The target is cytochrome c oxidase assembly factor 5 from Spizellomycetales.

Target sequence: MPTCDHFYKALLTCLLKSPCVVEQRNTPRECLNPKYDENSVSPECRLAQRAYVECKTSIMNPRKRFRGPYGGRPPKEEDEEEI

Starting nanobody, numbered sequentially along the chain: QVQLQESGGGLVQAGGSLRLSCATSTHLSDIEVMAWFRQAPGKEREFVAVLLVRSGLTDYANSVKNRFTISRDNAKNTVYLQMNSLKPEDTAVYYCAAVLPGGYGNLGSLRINWGQGTQVTVSS

Co-folded model of the target and the binder:
Amino acid sequence: MPTCDHFYKALLTCLLKSPCVVEQRNTPRECLNPKYDENSVSPECRLAQRAYVECKTSIMNPRKRFRGPYGGRPPKEEDEEEI
Amino acid sequence: QVQLQESGGGLVQAGGSLRLSCATSTHLSDIEVMAWFRQAPGKEREFVAVLLVRSGLTDYANSVKNRFTISRDNAKNTVYLQMNSLKPEDTAVYYCAAVLPGGYGNLGSLRINWGQGTQVTVSS
């Protein structure tokens, strides 16, 4: 089964380098909160965060992996369309 | 709680090498992430290197890429930082940090434990 380890590495590494963790002394988990702006957590790190979430969502919920007529339902506008 | 003990620091000439060790009180297999940070006088603590224990994946700060290597010895429950081509700007107290598993999908916290640190001084 594929894992999300490379996405996890990318996300953790960009958070460990970020001002949110290094200067503001927040945990990596707290820095996932979108209240921290681009001066605290870079846009590149937010892309890494989205990629990791999409990977984890795909593994944790196999029905969301199918976006065709058989496997599941399409995302709604209220849901994250990037699943 | 995991306890961390850094060692291997000292005084070295620019261009020289040192290897830092971080001994852990538990098996490395019980640790999700090992990382090295450093803090120079008058500066904020900065990231140096990370090792994801299970996958073996690593990453480095740009300022140390190709000069520093993070590695491990599972039999000794020890993580190393091999520092080559040292520069005066590498002078700092070096800390290891451990992140314990928080379950799949959780990042945990780097504030679990900091060791006392080990001083590295690079003279020109």

All structures and binding changes described here are computational predictions, and none has been confirmed by experiment.

Asp59Ala + Tyr104Phe ranks level with the starting design, which remains the current lead. Binder Asp59, in CDR2, lies against target Thr13, while Tyr104, in CDR3, has no consistent contact. The variant cannot be placed reliably on the target, so the fate of the Thr13 contact is unknown.

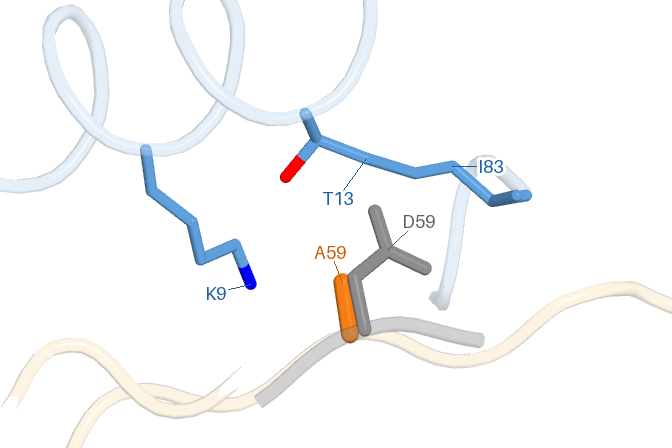
Asp59Ala near target Lys9, Thr13 and Ile83, with the old side chain gray, the new one orange and target residues blue. In every panel, a dashed line is a polar contact in that particular model; only those that persist from model to model count as bonds in the text.

Asp59Leu + Gly105Ser ranks worse. A hydrophobic side chain replaces the carboxylate beside target Thr13, and serine replaces a flexible CDR3 glycine that only grazes target Tyr52. The binding mode is uncertain, and either mutation could be responsible.

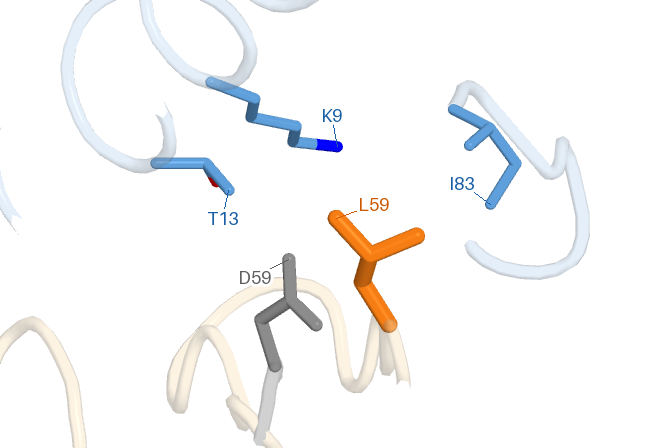
Asp59Leu with target Lys9, Thr13 and Ile83.

Val50Tyr leaves the ranking essentially unchanged and is not kept. In CDR2, valine contacts target Leu16, whereas the larger tyrosine meets Thr13 and Lys17, and the binder shifts. Binder Asp59 gains a salt bridge to target Lys17, and binder Gln39 a hydrogen bond to target Arg25. These gains may be offset as binder Glu32 loses its hydrogen bond to target Tyr8 and binder Leu52 leaves that ring.

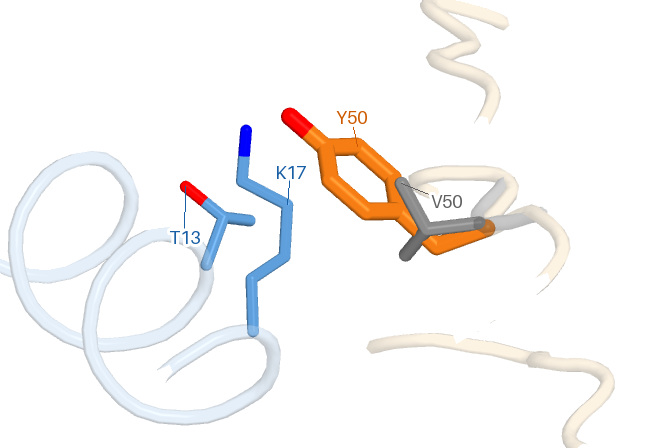
Val50Tyr with target Thr13 and Lys17, the old binder superimposed on the new pose.

Leu107Arg is predicted to stabilize the complex greatly and becomes the current lead. The CDR3 leucine rests against target Tyr8 and Leu32, but the arginine has no persistent partner. The contacts therefore do not explain the gain.

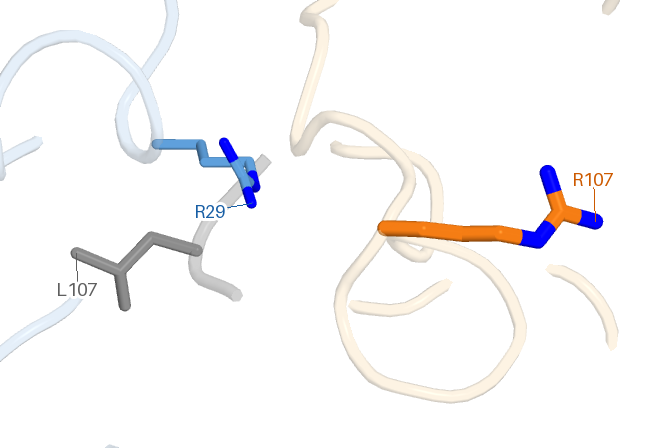
Leu107Arg near target Arg29, the old binder superimposed on the new pose.

Ser109Glu ranks far worse than the current lead. The CDR3 serine just brushes target Arg29. Glutamate could in principle pair with that arginine, but no dependable pose emerges, so a nearby opposite charge is not enough here.

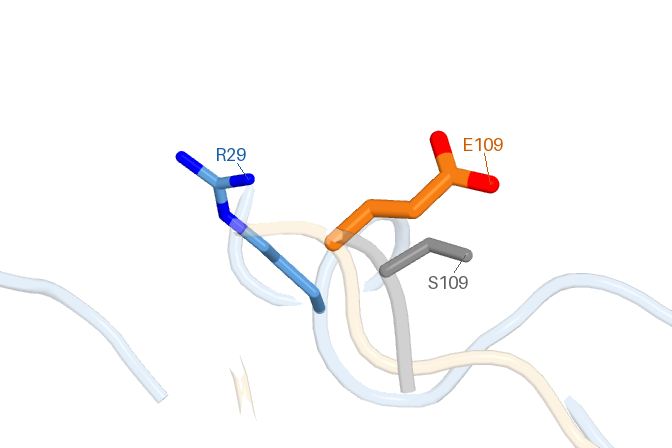
Ser109Glu beside target Arg29.

Ser55Asn + Leu57Asp is predicted to destabilize the complex strongly. In CDR2, Ser55 touches target Asp5, and Leu57 lies across Asp5, His6 and Lys9 of the same helix. The variant has no well-defined pose. Aspartate may sacrifice nonpolar packing and repel target Asp5, although its effect cannot be separated from that of Asn55.

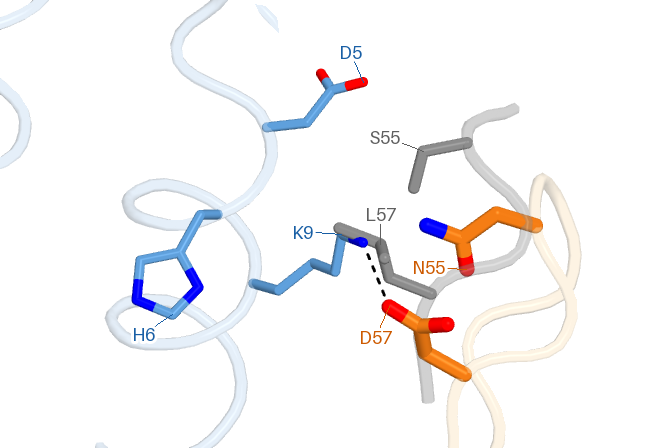
Ser55Asn + Leu57Asp with target Asp5, His6 and Lys9.

Leu57Pro also ranks far worse, with no reliable placement on the target. Proline lacks the reach that lets leucine cover target Asp5, His6 and Lys9. It may also distort the backbone next to binder Thr58, which forms a main-chain hydrogen bond to target Lys9.

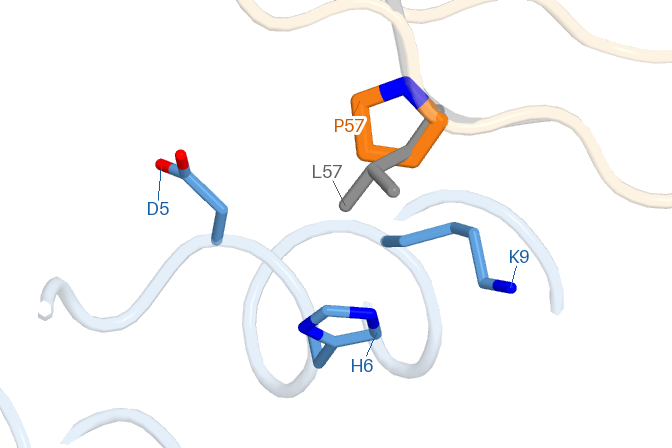
Leu57Pro with target Asp5, His6 and Lys9, the variant superimposed on the earlier pose.

For Glu32Met + Arg107Met, the prediction is a large destabilization and an uncertain pose. Binder Glu32, in CDR1, both contacts and hydrogen-bonds to target Tyr8, and methionine is a poor substitute for its carboxylate. The variant also removes the beneficial Arg107, so either loss could matter.

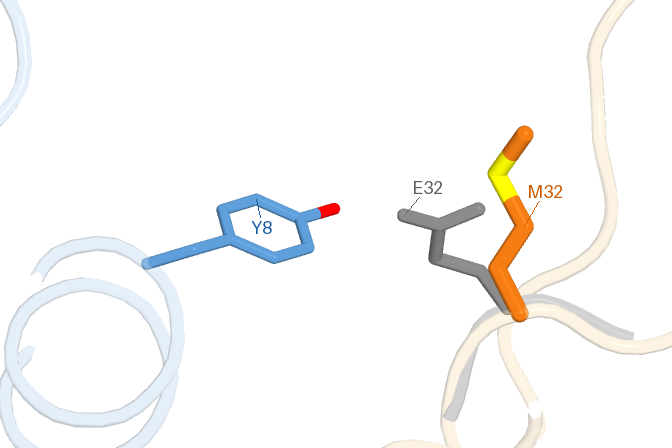
Glu32Met with target Tyr8, the variant superimposed on the earlier pose.

Leu57Phe ranks far below the current lead and yields no trustworthy pose. Phenylalanine preserves hydrophobicity but brings a broad, rigid ring. The surface formed by target Asp5, His6 and Lys9 thus appears to favor the particular shape of leucine.

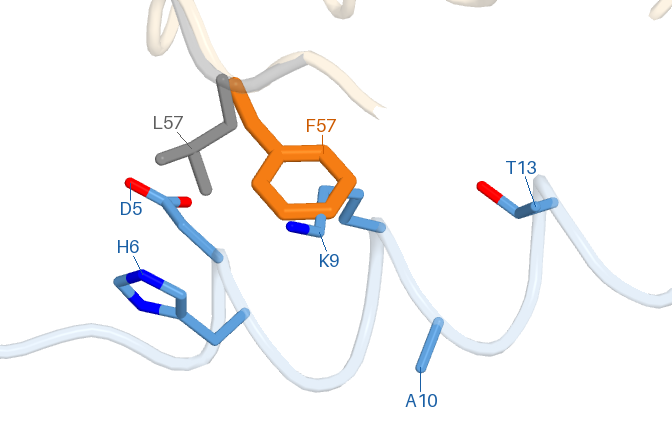
Leu57Phe with target Asp5, His6, Lys9, Ala10 and Thr13, the variant superimposed on the earlier pose.

Leu57Tyr + Asp59Gly is predicted to destabilize the complex severely. Another ring replaces the leucine, and glycine removes a side chain that now contacts target Lys9 and Thr13. The pose is unresolved. The result resembles that of Leu57Phe, but Gly59 may contribute.

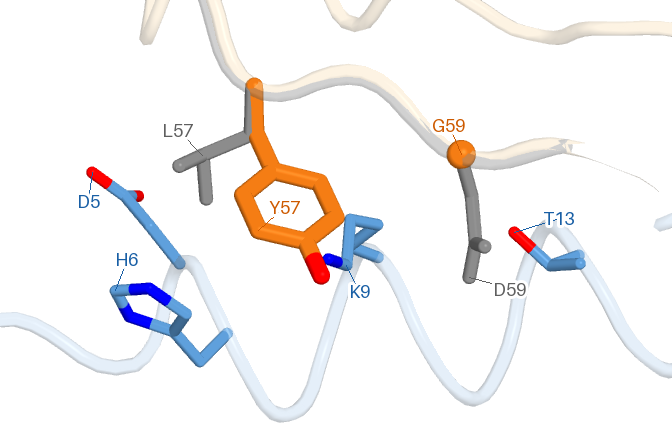
Leu57Tyr + Asp59Gly with target Asp5, His6, Lys9 and Thr13, the variant superimposed on the earlier pose.

Leu110Trp ranks worse. The CDR3 leucine contacts target Pro28 and Arg29. Tryptophan retains both, extends to Tyr8, Leu11, Leu12, Leu15 and Leu32, and hydrogen-bonds to Tyr8. The broader footprint does not account for the decline, though fitting so large a ring may carry a cost.

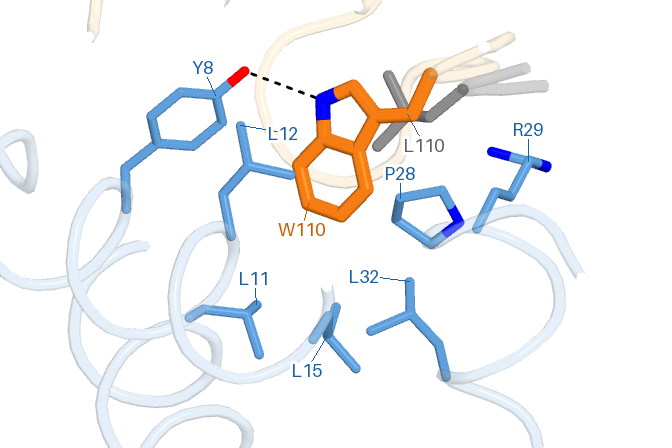
Leu110Trp among target Tyr8, Leu11, Leu12, Leu15, Pro28, Arg29 and Leu32.

Gly102Pro + Ser109Asn ranks better, and both mutations enter the current lead. Glycine has no regular partner, whereas proline settles against target Arg29 and may stiffen CDR3. Asn109 gives up the serine's marginal contact with Arg29, and binder Ile112 loses its packing against target Pro28. Neither mutation is tested alone, so the gain belongs to the pair.

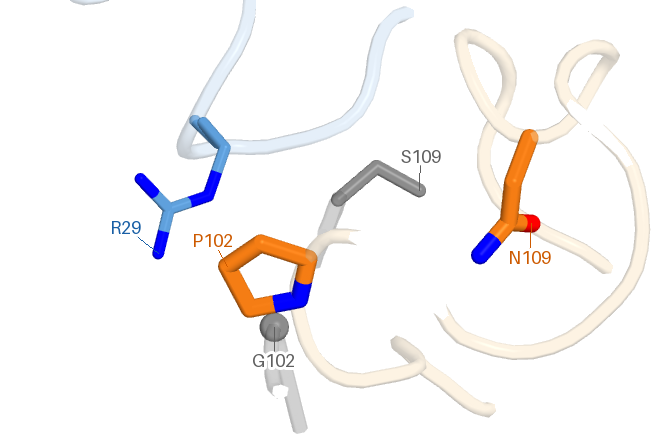
Gly102Pro + Ser109Asn near target Arg29.

With Thr58Phe + Pro102Ala, the complex is predicted to be much less stable, and its geometry is uncertain. Binder Thr58 bonds to target Lys9 through its backbone, which phenylalanine could still do unless its bulk moves CDR2. Alanine removes the proline ring that meets target Arg29. Either change could underlie the drop.

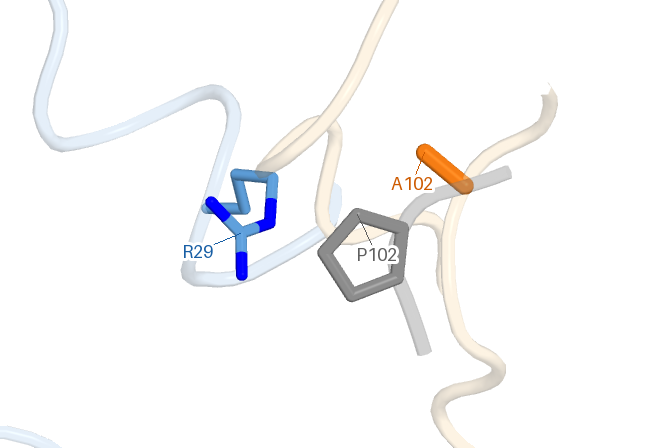
Pro102Ala beside target Arg29, the variant superimposed on the earlier pose.

Arg111Ala + Ile112Leu makes no appreciable difference to the ranking and is set aside. In CDR3, Arg111 contacts target Arg25 and hydrogen-bonds to Asn26, while alanine merely skims Thr27. Position 112 touches the target only lightly with either side chain. The arginine's contacts seem dispensable, unless Leu112 compensates.

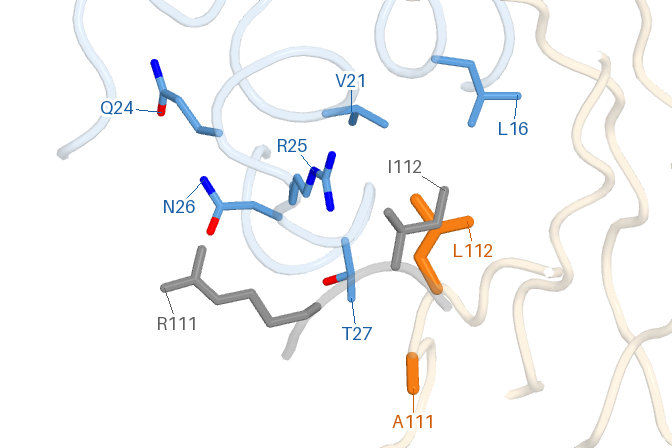
Arg111Ala + Ile112Leu with target Leu16, Val21, Gln24, Arg25, Asn26 and Thr27.

Val99Ile is predicted to stabilize the complex and joins the current lead. Both side chains sit against target Pro28 from the start of CDR3. With no new partner involved, the extra carbon plausibly improves the nonpolar fit against the proline ring.

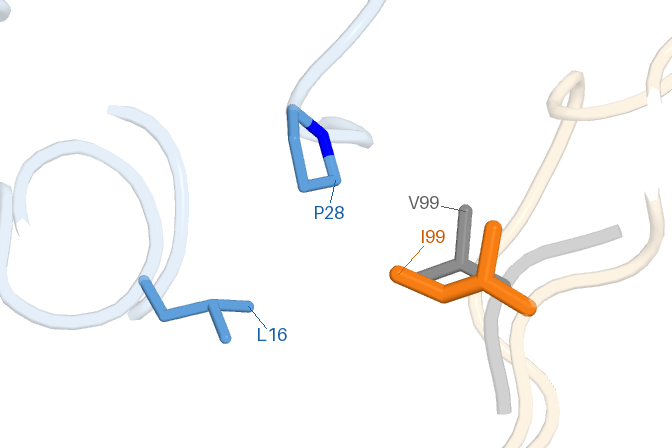
Val99Ile with target Leu16 and Pro28.

Glu32Leu + Leu57Tyr ranks far worse and cannot be positioned with confidence. Leucine cannot reproduce the glutamate's hydrogen bond to target Tyr8, and tyrosine again replaces the leucine over target Asp5, His6 and Lys9. Both positions appear in earlier losing variants, but their contributions here are inseparable.

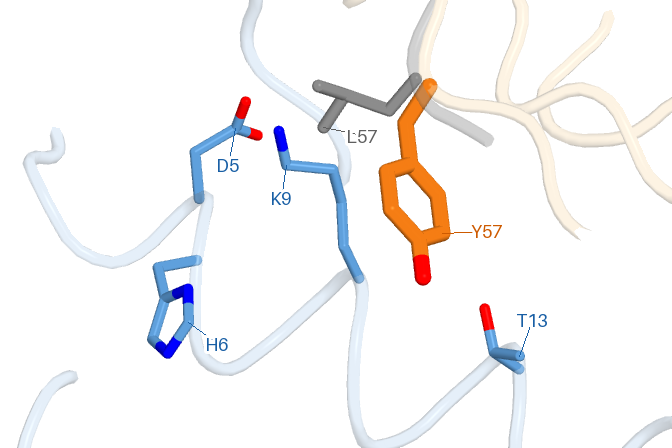
Leu57Tyr with target Asp5, His6, Lys9 and Thr13.

Val53Ile + Ile112Met ranks better and is carried forward. Position 53, in CDR2, has no lasting contact before or after. Ile112 at this stage meets target Thr27 and Pro28, whereas methionine runs along Val21, Arg25, Asn26 and Thr27 and forms main-chain hydrogen bonds with Arg25. Binder Arg111 also regains its contacts with target Arg25 and Asn26. The unbranched methionine may let CDR3 lie closer to this loop, although an indirect effect of Ile53 remains possible.

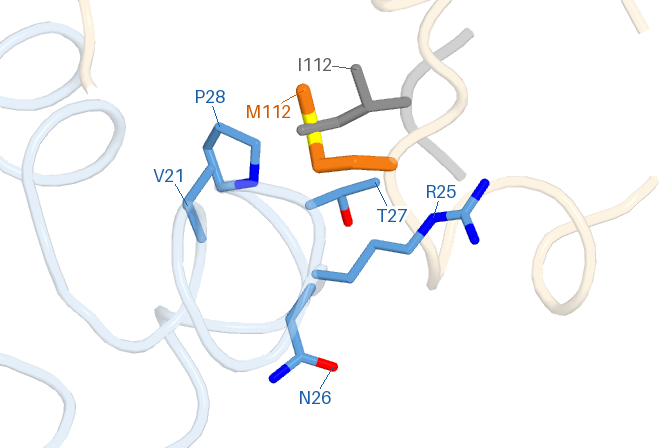
Ile112Met with target Val21, Arg25, Asn26, Thr27 and Pro28.

Leu52Tyr + Pro102Tyr is predicted to destabilize the complex sharply. In CDR2, Leu52 covers target Tyr8, Lys9 and Leu12. Tyrosine adds hydrogen bonds to Thr13 and the Lys9 backbone but leaves Tyr8, while binder Tyr102 trades target Arg29 for Glu82 and Ile83. The binder shifts, its Ser55 and Leu57 lose target Asp5, and its Arg45 approaches the like charge of target Arg25. This displacement probably outweighs the new bonds.

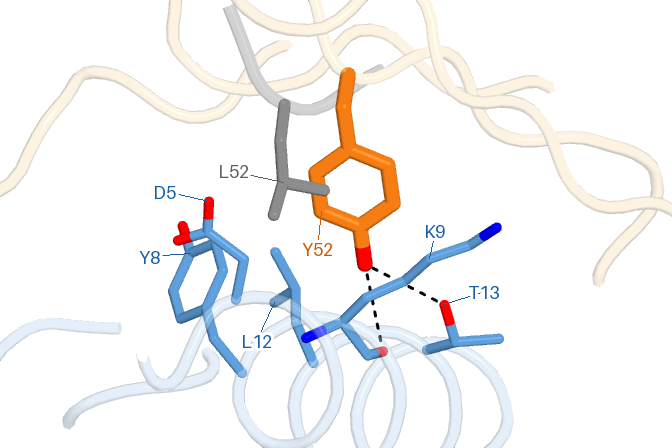
Leu52Tyr with target Asp5, Tyr8, Lys9, Leu12 and Thr13.

The best design combines Val53Ile, Val99Ile, Gly102Pro, Leu107Arg, Ser109Asn and Ile112Met. It ranks far better than the starting nanobody, and its interface is modelled with confidence.

Final sequence: QVQLQESGGGLVQAGGSLRLSCATSTHLSDIEVMAWFRQAPGKEREFVAVLLIRSGLTDYANSVKNRFTISRDNAKNTVYLQMNSLKPEDTAVYYCAAILPPGYGNRGNLRMNWGQGTQVTVSS

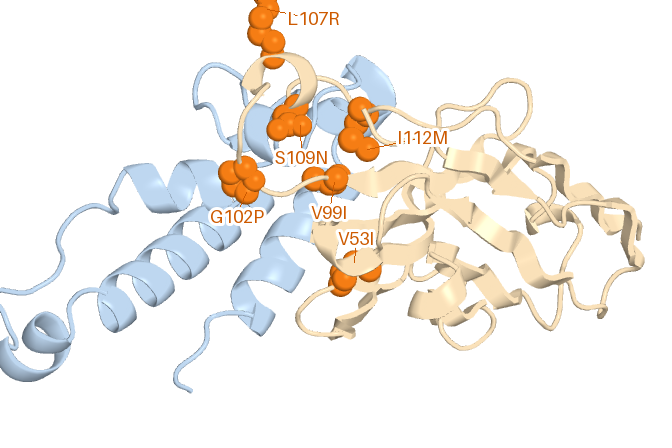
The final complex, with the target pale blue, the binder pale orange and side chains that differ from the start as orange spheres.

The predictions favor a binder that engages both the target helix spanning Asp5 to Lys17 and the stretch from Val21 to Glu30. On the helix, they favor keeping the starting residues. Binder Leu57 covers target Asp5, His6 and Lys9, and binder Leu52 covers Tyr8, Lys9 and Leu12. Binder Glu32 hydrogen-bonds to target Tyr8, the Thr58 backbone to Lys9, and Asp59 to Thr13, although alanine at 59 is neutral in a paired variant. Hydrophobic binder residues Val33, Phe37, Phe47 and Val50 cover the patch at target Leu12 and Leu16.

In CDR3, the predictions favor isoleucine at 99 against target Pro28 and arginine at 107, whose large benefit remains unexplained. As parts of paired mutations, they also favor proline at 102 against target Arg29 and flexible methionine at 112 along the Arg25 to Thr27 loop. In the final model, main-chain hydrogen bonds from binder residues 109, 110 and 112 fasten CDR3 to that loop.

The mutations to avoid, on these predictions, are proline or phenylalanine at 57, glutamate at 109 and tryptophan at 110. Paired variants also argue against aspartate or tyrosine at 57, hydrophobic residues at 32, and aromatic rings at 52, 58 and 102. Added bulk and extra contacts do not by themselves improve predicted binding to this target.